A nanobody designed against a bacterial flavin reductase family protein

Target, a flavin reductase family protein or one domain of it: MKDKDMTGDHHFDQAQLREAFGLFPSGVAAIAAQHDHAPHVIVASSFSVGVSLQPPLAAFFVQKHSSTWRFLQHAERLGVSILSYEHAQICRQLAGQDKNQRFEGVDYHVTATGAIQLAKAPIWFECSIYDVHPAGDHLSVQLLIQKLNIQKDTTPLVYHQSRFFPLDATTTALSA

Starting nanobody: EVQLVESGGGLVQAGGSLRLSCVASGIYSKFNKLAWYRQPPGNERDWVATIKRHKTDYADSVKGRFTVSRDNAKNTLYLQMNSLEPEDTATYYCWDDIFDIWGQGTLVTVSS

This is the structural model for those sequences.
Amino acid sequence: MKDKDMTGDHHFDQAQLREAFGLFPSGVAAIAAQHDHAPHVIVASSFSVGVSLQPPLAAFFVQKHSSTWRFLQHAERLGVSILSYEHAQICRQLAGQDKNQRFEGVDYHVTATGAIQLAKAPIWFECSIYDVHPAGDHLSVQLLIQKLNIQKDTTPLVYHQSRFFPLDATTTALSA
Amino acid sequence: EVQLVESGGGLVQAGGSLRLSCVASGIYSKFNKLAWYRQPPGNERDWVATIKRHKTDYADSVKGRFTVSRDNAKNTLYLQMNSLEPEDTATYYCWDDIFDIWGQGTLVTVSS
Repeated sequence: MKDKDMTGDHHFDQAQLREAFGLFPSGVAAIAAQHDHAPHVIVASSFSVGVSLQPPLAAFFVQKHSSTWRFLQHAERLGVSILSYEHAQICRQLAGQDKNQRFEGVDYHVTATGAIQLAKAPIWFECSIYDVHPAGDHLSVQLLIQKLNIQKDTTPLVYHQSRFFPLDATTTALSA
Repeated sequence: EVQLVESGGGLVQAGGSLRLSCVASGIYSKFNKLAWYRQPPGNERDWVATIKRHKTDYADSVKGRFTVSRDNAKNTLYLQMNSLEPEDTATYYCWDDIFDIWGQGTLVTVSS
């Protein structure tokens, strides 16, 4: 089969493009806050740390017409829970289509500013929105880290090829 | 759905002043970049002014005469135009960068 030239005109088969993106392994973040006494969440594999150290910035990308972002963009503070492998099943629930069921049975805390922290998250950031820019059919959202919490005794959740994996603790790590 | 509606255009003599309004319906925030453009009769749209949060920027041809501002509580963008010249005659448009939408425009005519 001949390979198709995929350059020069912004036209890729979207299925091929999604397959290529899925080969890049990522962490998973739950970005959440309370609005009008109801919790809202976006589950993102596009979350990035280390965008800046001074000021302390992280970032993620969200679809321009996300119905959940419509509410979250007005929050004073957003809670970012970096997920562990223990969160794998609730991750699917939090990303579910029925918004009213996303938090059913989920163990979480709402801060005084309305930010949401999932229980047992390895890392949690309480953020404010630093800036927002268009990025094609998405928004690039930069987050200013206001507070953080670290819980070191957890196994990170890895997202790869549309599947969830634990970071395997029995594998020998190589020094960077 | 976000929509933009301009108003406040009209006929004004050279040296006069006019204030344009652009009301945004729907949800938007201070992080949206909003801008004024103008289209003189028979010409392309030219950039006039931009506001994002509290930062403003202006085309050289209007600096010192025009002031852009916004009222986030009313979802309204303003353009205060002073010391108007006949060359300012155009249809004025409001634009939002997040959704890449335009208003219908409001006509400003500056007579000598």

The site on the target spans a helix (Trp69, Arg70, Gln73, His74), strand residues Ile129 to Pro134 and Leu139, and loop residues Lys64 and Gly136. Both chains are numbered sequentially, without antibody numbering conventions. All structures and outcomes here are computed predictions about the interface, not measurements.

Each mutant is compared with the parent, the best design up to that point. Swaps are always in the nanobody's binding loops, CDR1 to CDR3. The first parent is the starting nanobody, which has no reliable placement on the target and thus no assignable contacts.

(1) Ile27Thr in CDR1 is combined with Lys52Leu and Arg53Asn in CDR2, removing two positive charges. The set is computed to be unfavorable. The mutant also lacks a reliable placement, so no contact explains the result.

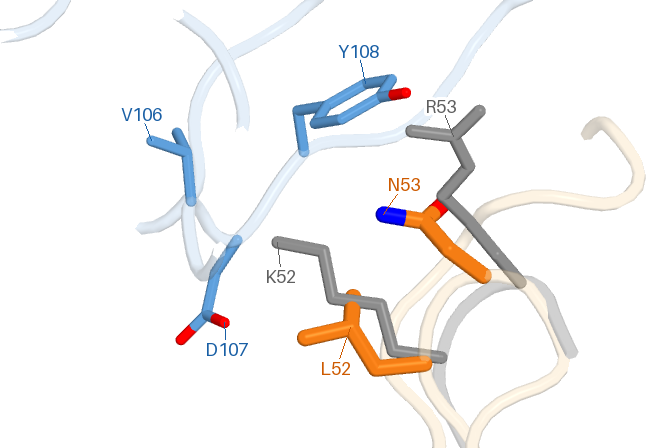
Lys52Leu and Arg53Asn with target Val106, Asp107 and Tyr108, the old binder laid onto the new pose; old side chains are gray, new ones orange and target residues blue. Only one of the repeated predictions is pictured each time, with dashes for its possible hydrogen bonds; the text counts only contacts that most of the models share.

(2) Lys52Leu in CDR2 joins Asp97Met and Phe99Asn in CDR3, exchanging two charged side chains for hydrophobic ones and a ring for an amide. These swaps are predicted to be harmful. The nanobody's position remains uncertain, and the parent stays.

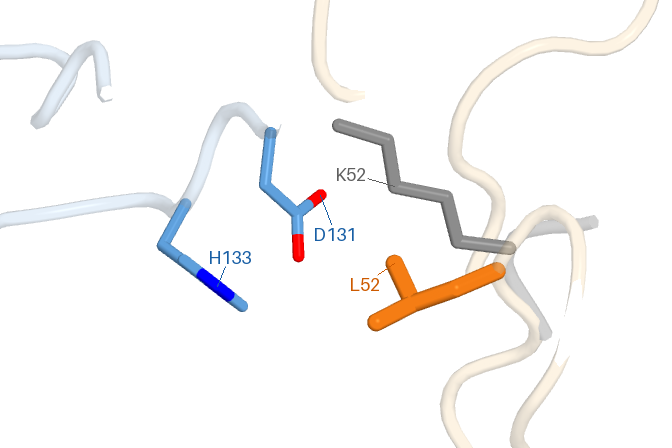
Lys52Leu with target Asp131 and His133, the old binder laid onto the new pose.

(3) Ile27Leu and Phe31Tyr modestly alter CDR1, while Ile98Thr puts a hydroxyl into CDR3. The outcome is computed to be unfavorable, with no dependable interface to interpret.

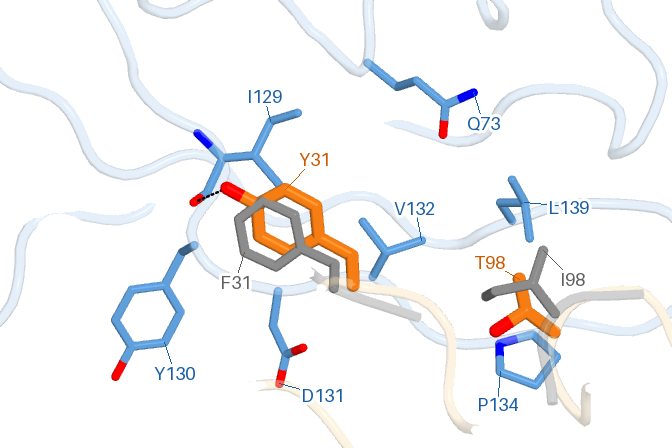
Phe31Tyr and Ile98Thr with target Gln73, Ile129 to Val132, Pro134 and Leu139.

(4) Ile27Lys and Phe31Asn make CDR1 more polar, and Phe99Tyr adds a hydroxyl to a CDR3 ring. Together they are predicted to be harmful. No clear pose emerges, so the cause is unknown.

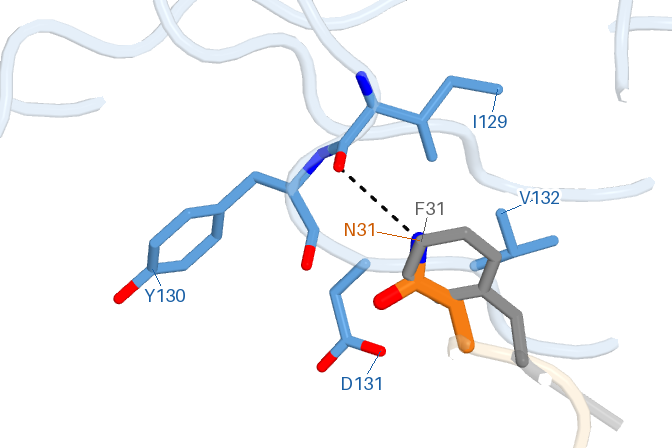
Phe31Asn with target Ile129, Tyr130, Asp131 and Val132.

(5) Ile27Leu in CDR1 accompanies Asp97Tyr and Ile98Val, which replace a CDR3 acid with a ring and shorten its neighbor. This mutant, again without a settled position, is computed to be unfavorable.

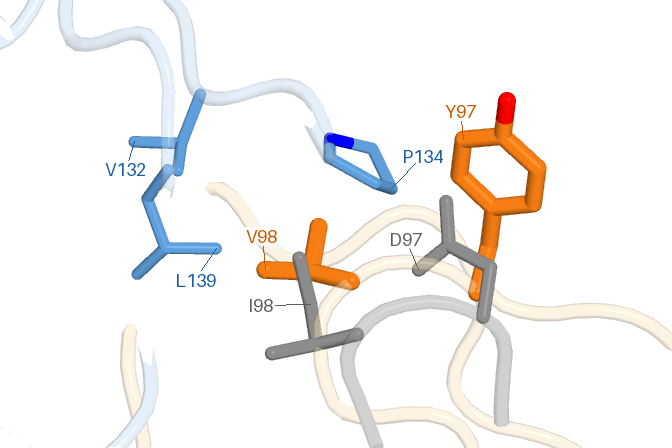
Ile98Val and Asp97Tyr with target Val132, Pro134 and Leu139.

(6) Each loop receives a swap: Lys33Thr removes a charge from CDR1, Arg53Lys keeps one in CDR2, and Ile98Val trims CDR3. The combination is predicted to be harmful, and its pose is too uncertain to suggest why.

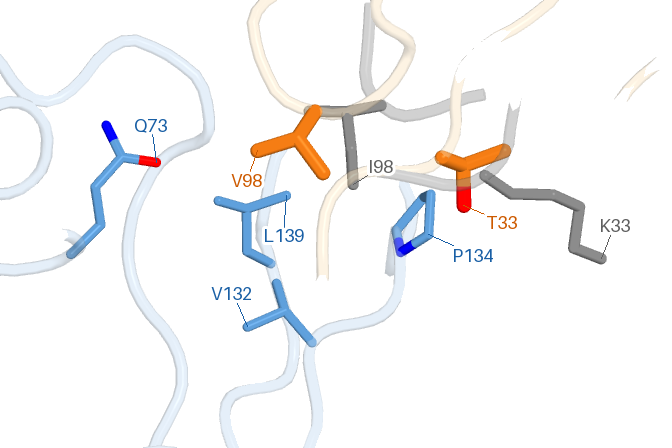
Ile98Val and Lys33Thr with target Gln73, Val132, Pro134 and Leu139.

(7) Tyr28Arg puts a positive charge in CDR1, while Asp97Asn and Ile98Thr give CDR3 two neutral polar residues. The change is computed to be unfavorable. Placement is still unresolved, and the starting nanobody remains the parent.

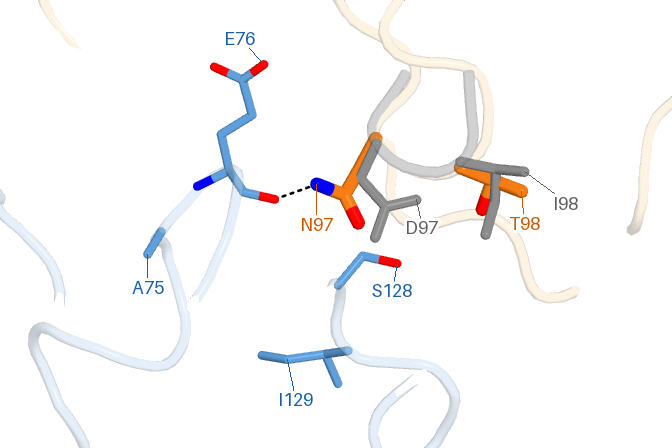
Ile98Thr and Asp97Asn with target Ala75, Glu76, Ser128 and Ile129, the old binder laid onto the new pose.

(8) Phe31Tyr, Lys52His and Asp97Tyr install a polar aromatic side chain in each loop. They are predicted to be harmful as a group and yield no trustworthy contacts.

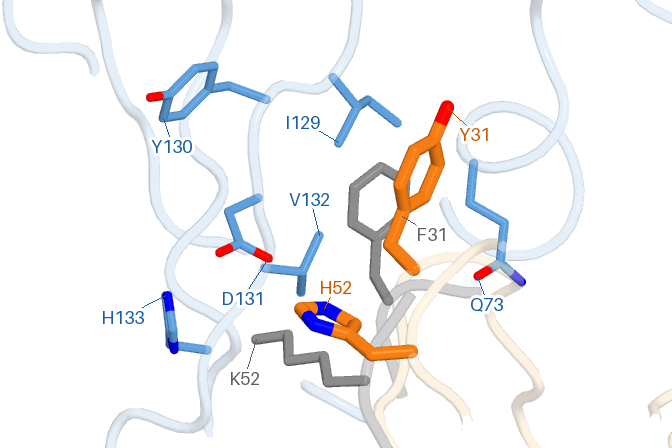
Phe31Tyr and Lys52His with target Gln73 and Ile129 to His133.

(9) Tyr28Leu replaces a CDR1 ring with an aliphatic side chain, alongside the conservative Arg53Lys in CDR2 and Phe99Tyr in CDR3. The result is computed to be favorable, and this mutant becomes the parent. The nanobody now has a defined pose, in which Leu28 grazes target His74, Lys53 lightly contacts target Tyr130, and Tyr99 rests against target His65. Unchanged residues supply much of the interface: Phe31 lies on the target strand, and Lys52 pairs with target Asp131. The new side chains may help this arrangement form, though their sparse contacts do not show how. Only Tyr28Leu is absent from the earlier mutants, but none isolates its effect.

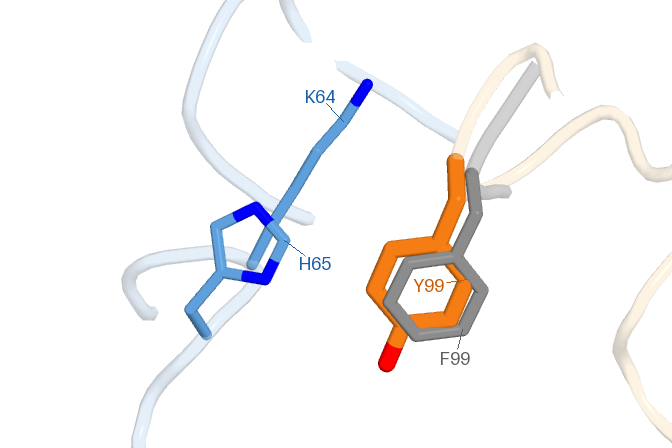
Phe99Tyr with target Lys64 and His65.

(10) The swaps are Ile27Asn, Phe31Trp and Tyr99Leu. In the parent, Ile27 sits against target His74, Phe31 covers target Ile129 through Val132, and Tyr99 meets target His65. The mutant is predicted to be harmful and loses the defined pose. Altering three packing residues together plausibly disturbs the fit, but the damage cannot be apportioned.

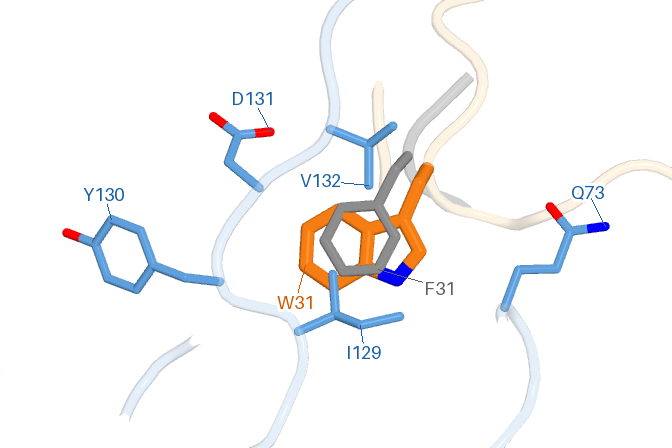
Phe31Trp with target Gln73 and Ile129 to Val132.

(11) Phe31Lys and Asp57Lys add positive charge, and Ile98Val removes a carbon. Phe31 lies along the target strand, and Asp57 in CDR2 has no consistent partner. Ile98 contacts target Leu139 and hydrogen-bonds through its backbone to target Lys64. This set is computed to be strongly unfavorable, and no reliable pose remains. Lysine at 31 may be a poor match for the hydrophobic Ile129 and Val132 of the target, although the other swaps could contribute.

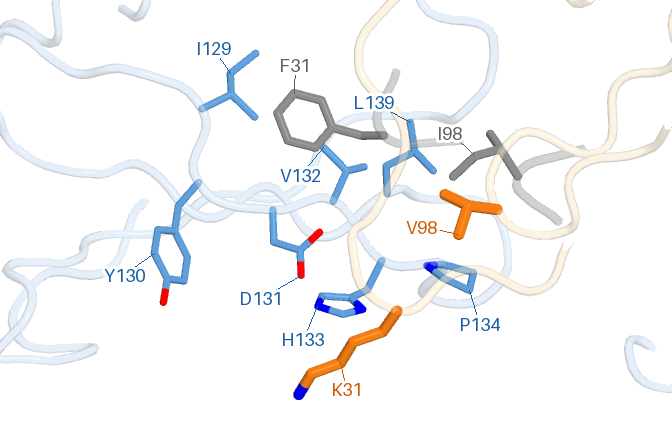
Ile98Val and Phe31Lys with target Ile129 to Pro134 and Leu139.

(12) Leu28Phe, Lys52His and Ile98Val span all three loops. Leu28 only brushes target His74, and Ile98 meets target Lys64 and Leu139. Lys52 forms a salt bridge with target Asp131 and a hydrogen bond to the backbone of target Val132. The swaps are predicted to be harmful, leaving the placement uncertain. Histidine is shorter than lysine and mostly uncharged, so loss of the salt bridge is one possible cause.

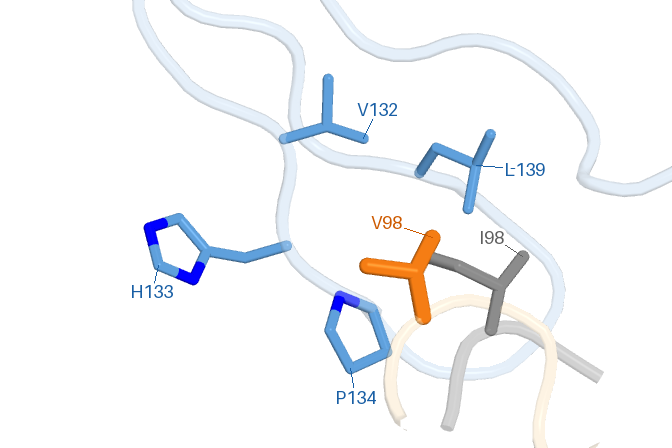
Ile98Val with target Val132, His133, Pro134 and Leu139.

(13) Lys30Leu, Phe31Lys and Asn32Tyr rewrite consecutive CDR1 positions. Of the old residues, only Phe31 steadily touches the target, along Ile129 to Val132. The outcome is computed to be unfavorable, and the pose becomes unreliable. As in mutant 11, a charge replaces a hydrophobic contact at 31, which may be the shared problem.

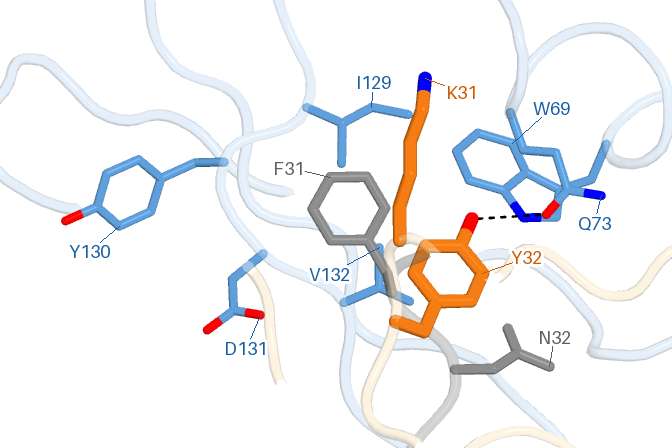
Phe31Lys and Asn32Tyr with target Trp69, Gln73 and Ile129 to Val132.

(14) Lys52His comes with Ile98Met and Tyr99His. On the target, the old residues engage Asp131 and Val132, Lys64 and Leu139, and His65, respectively. This combination is predicted to be harmful, so mutant 9 stays the parent. With no dependable pose, the reason can only be inferred: the lysine that pairs with target Asp131 is gone again, and two CDR3 contacts change with it.

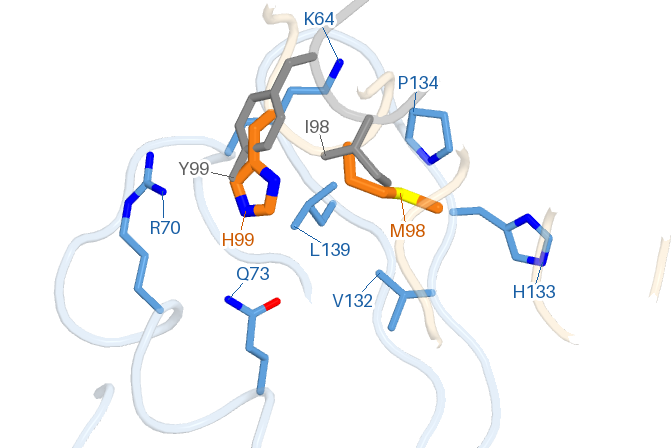
Ile98Met and Tyr99His with target Lys64, Arg70, Gln73, Val132 to Pro134 and Leu139.

(15) Ser29Leu and Asn32Tyr enlarge two CDR1 side chains, while Ile98Ala shrinks one in CDR3. Ser29 skims target Gln73 and His74, Asn32 has no regular partner, and Ile98 contacts target Lys64 and Leu139. The swaps are predicted to be helpful and are carried forward in a new parent. Tyr32 hydrogen-bonds to target Gln73 and leans on target Val132, while Leu29 makes no lasting contact. Ala98 keeps the backbone hydrogen bond to target Lys64 but leaves Leu139. Elsewhere, Leu28 settles against target His74 and Tyr99 hydrogen-bonds to the backbone of target Lys64, while Ile27 loses target His74 and Phe31 loses target Asp131. Tyrosine's ring and hydroxyl probably suit the space between helix and strand. Asn32Tyr is also in the unfavorable mutant 13, so any benefit appears to depend on the accompanying swaps.

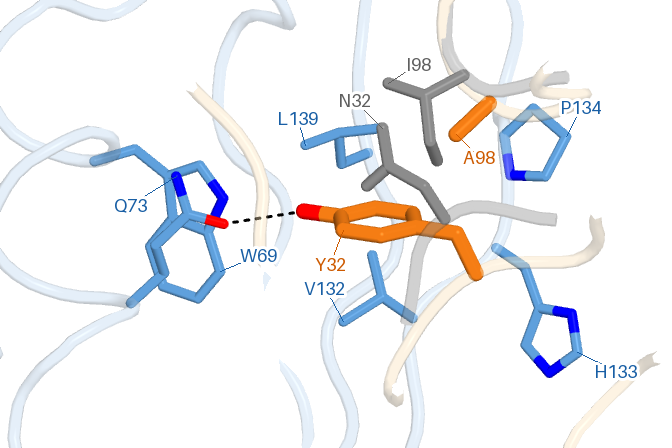
Ile98Ala and Asn32Tyr with target Trp69, Gln73, Val132 to Pro134 and Leu139.

(16) Phe31Leu in CDR1 is combined with Asp97His and Asp100Glu in CDR3. Phe31 rests on target Ile129 and Val132, Asp97 just reaches target Pro134, and Asp100 has no stable contact. This mutant is computed to be strongly favorable and replaces the parent. Leu31 fits against target Gln73 and Ile129, and His97 against target Pro134. Glu100 also contacts that proline and forms a salt bridge with target Lys64, plausibly because glutamate reaches one carbon farther than aspartate. Ala98 gains packing against target Val132 and His133. The hydrogen bonds from Lys52 to the target Val132 backbone, from the Ala98 backbone to target Lys64, and from Tyr99 to the Lys64 backbone are lost. The new charge pair and packing seem to outweigh these losses, though no swap can be credited alone.

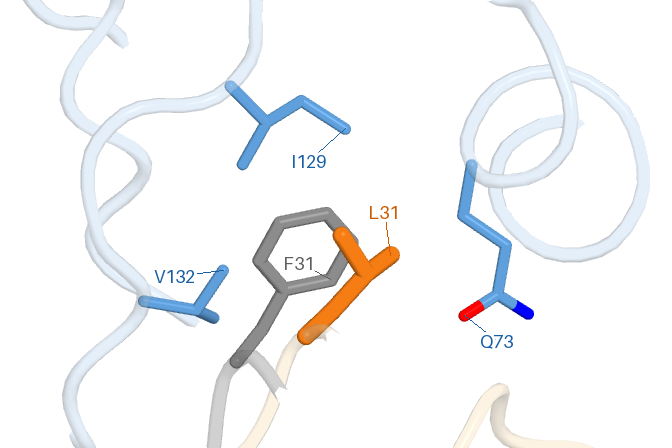
Phe31Leu with target Gln73, Ile129 and Val132.

Mutant 16 is the best design overall. It carries the swaps of mutants 9, 15 and 16, has a confidently modelled interface, and is predicted to be far more favorable than the start.

Final nanobody: EVQLVESGGGLVQAGGSLRLSCVASGILLKLYKLAWYRQPPGNERDWVATIKKHKTDYADSVKGRFTVSRDNAKNTLYLQMNSLEPEDTATYYCWDHAYEIWGQGTLVTVSS

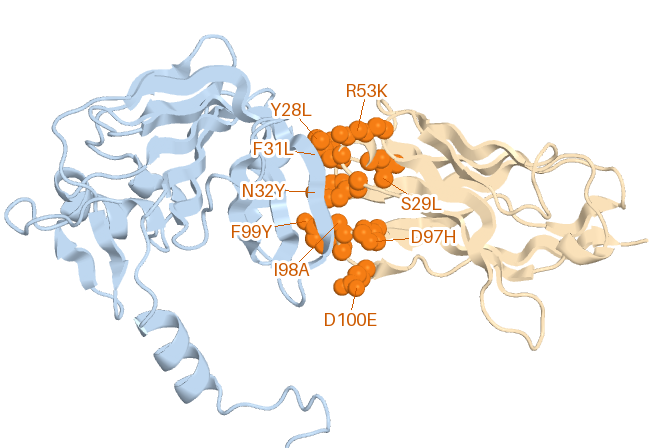
The final complex, with the target pale blue, the binder pale orange and side chains that differ from the start as orange spheres.

The predictions favor a binder that joins the target's helix to its strand through CDR1. The backbones of Gly26 and Leu28 hydrogen-bond to target Gln73. Leucines at 28 and 31 supply medium-sized hydrophobic side chains, with Leu28 against target Gln73 and His74, and Leu31 against target Gln73 and Ile129. Tyrosine at 32 hydrogen-bonds to target Trp69 and Gln73 while covering Val132.

Opposite charges are favored at two points: Lys52 for target Asp131, and Glu100 for target Lys64. Lys53 adds a hydrogen bond to the backbone of target Tyr130. In CDR3, the favored arrangement places the His97 ring on target Pro134 and the small Ala98 against target Val132 and His133. Tyr99 lies against target Lys64 and Leu139, with its own backbone hydrogen-bonded to that lysine.

The predictions argue against replacing Lys52 with leucine or histidine, and against lysine, asparagine, tyrosine or tryptophan at 31. Valine, threonine and methionine at 98 likewise occur only in unfavorable mutants. Because every swap comes with others, these cautions apply most firmly to the combinations tried.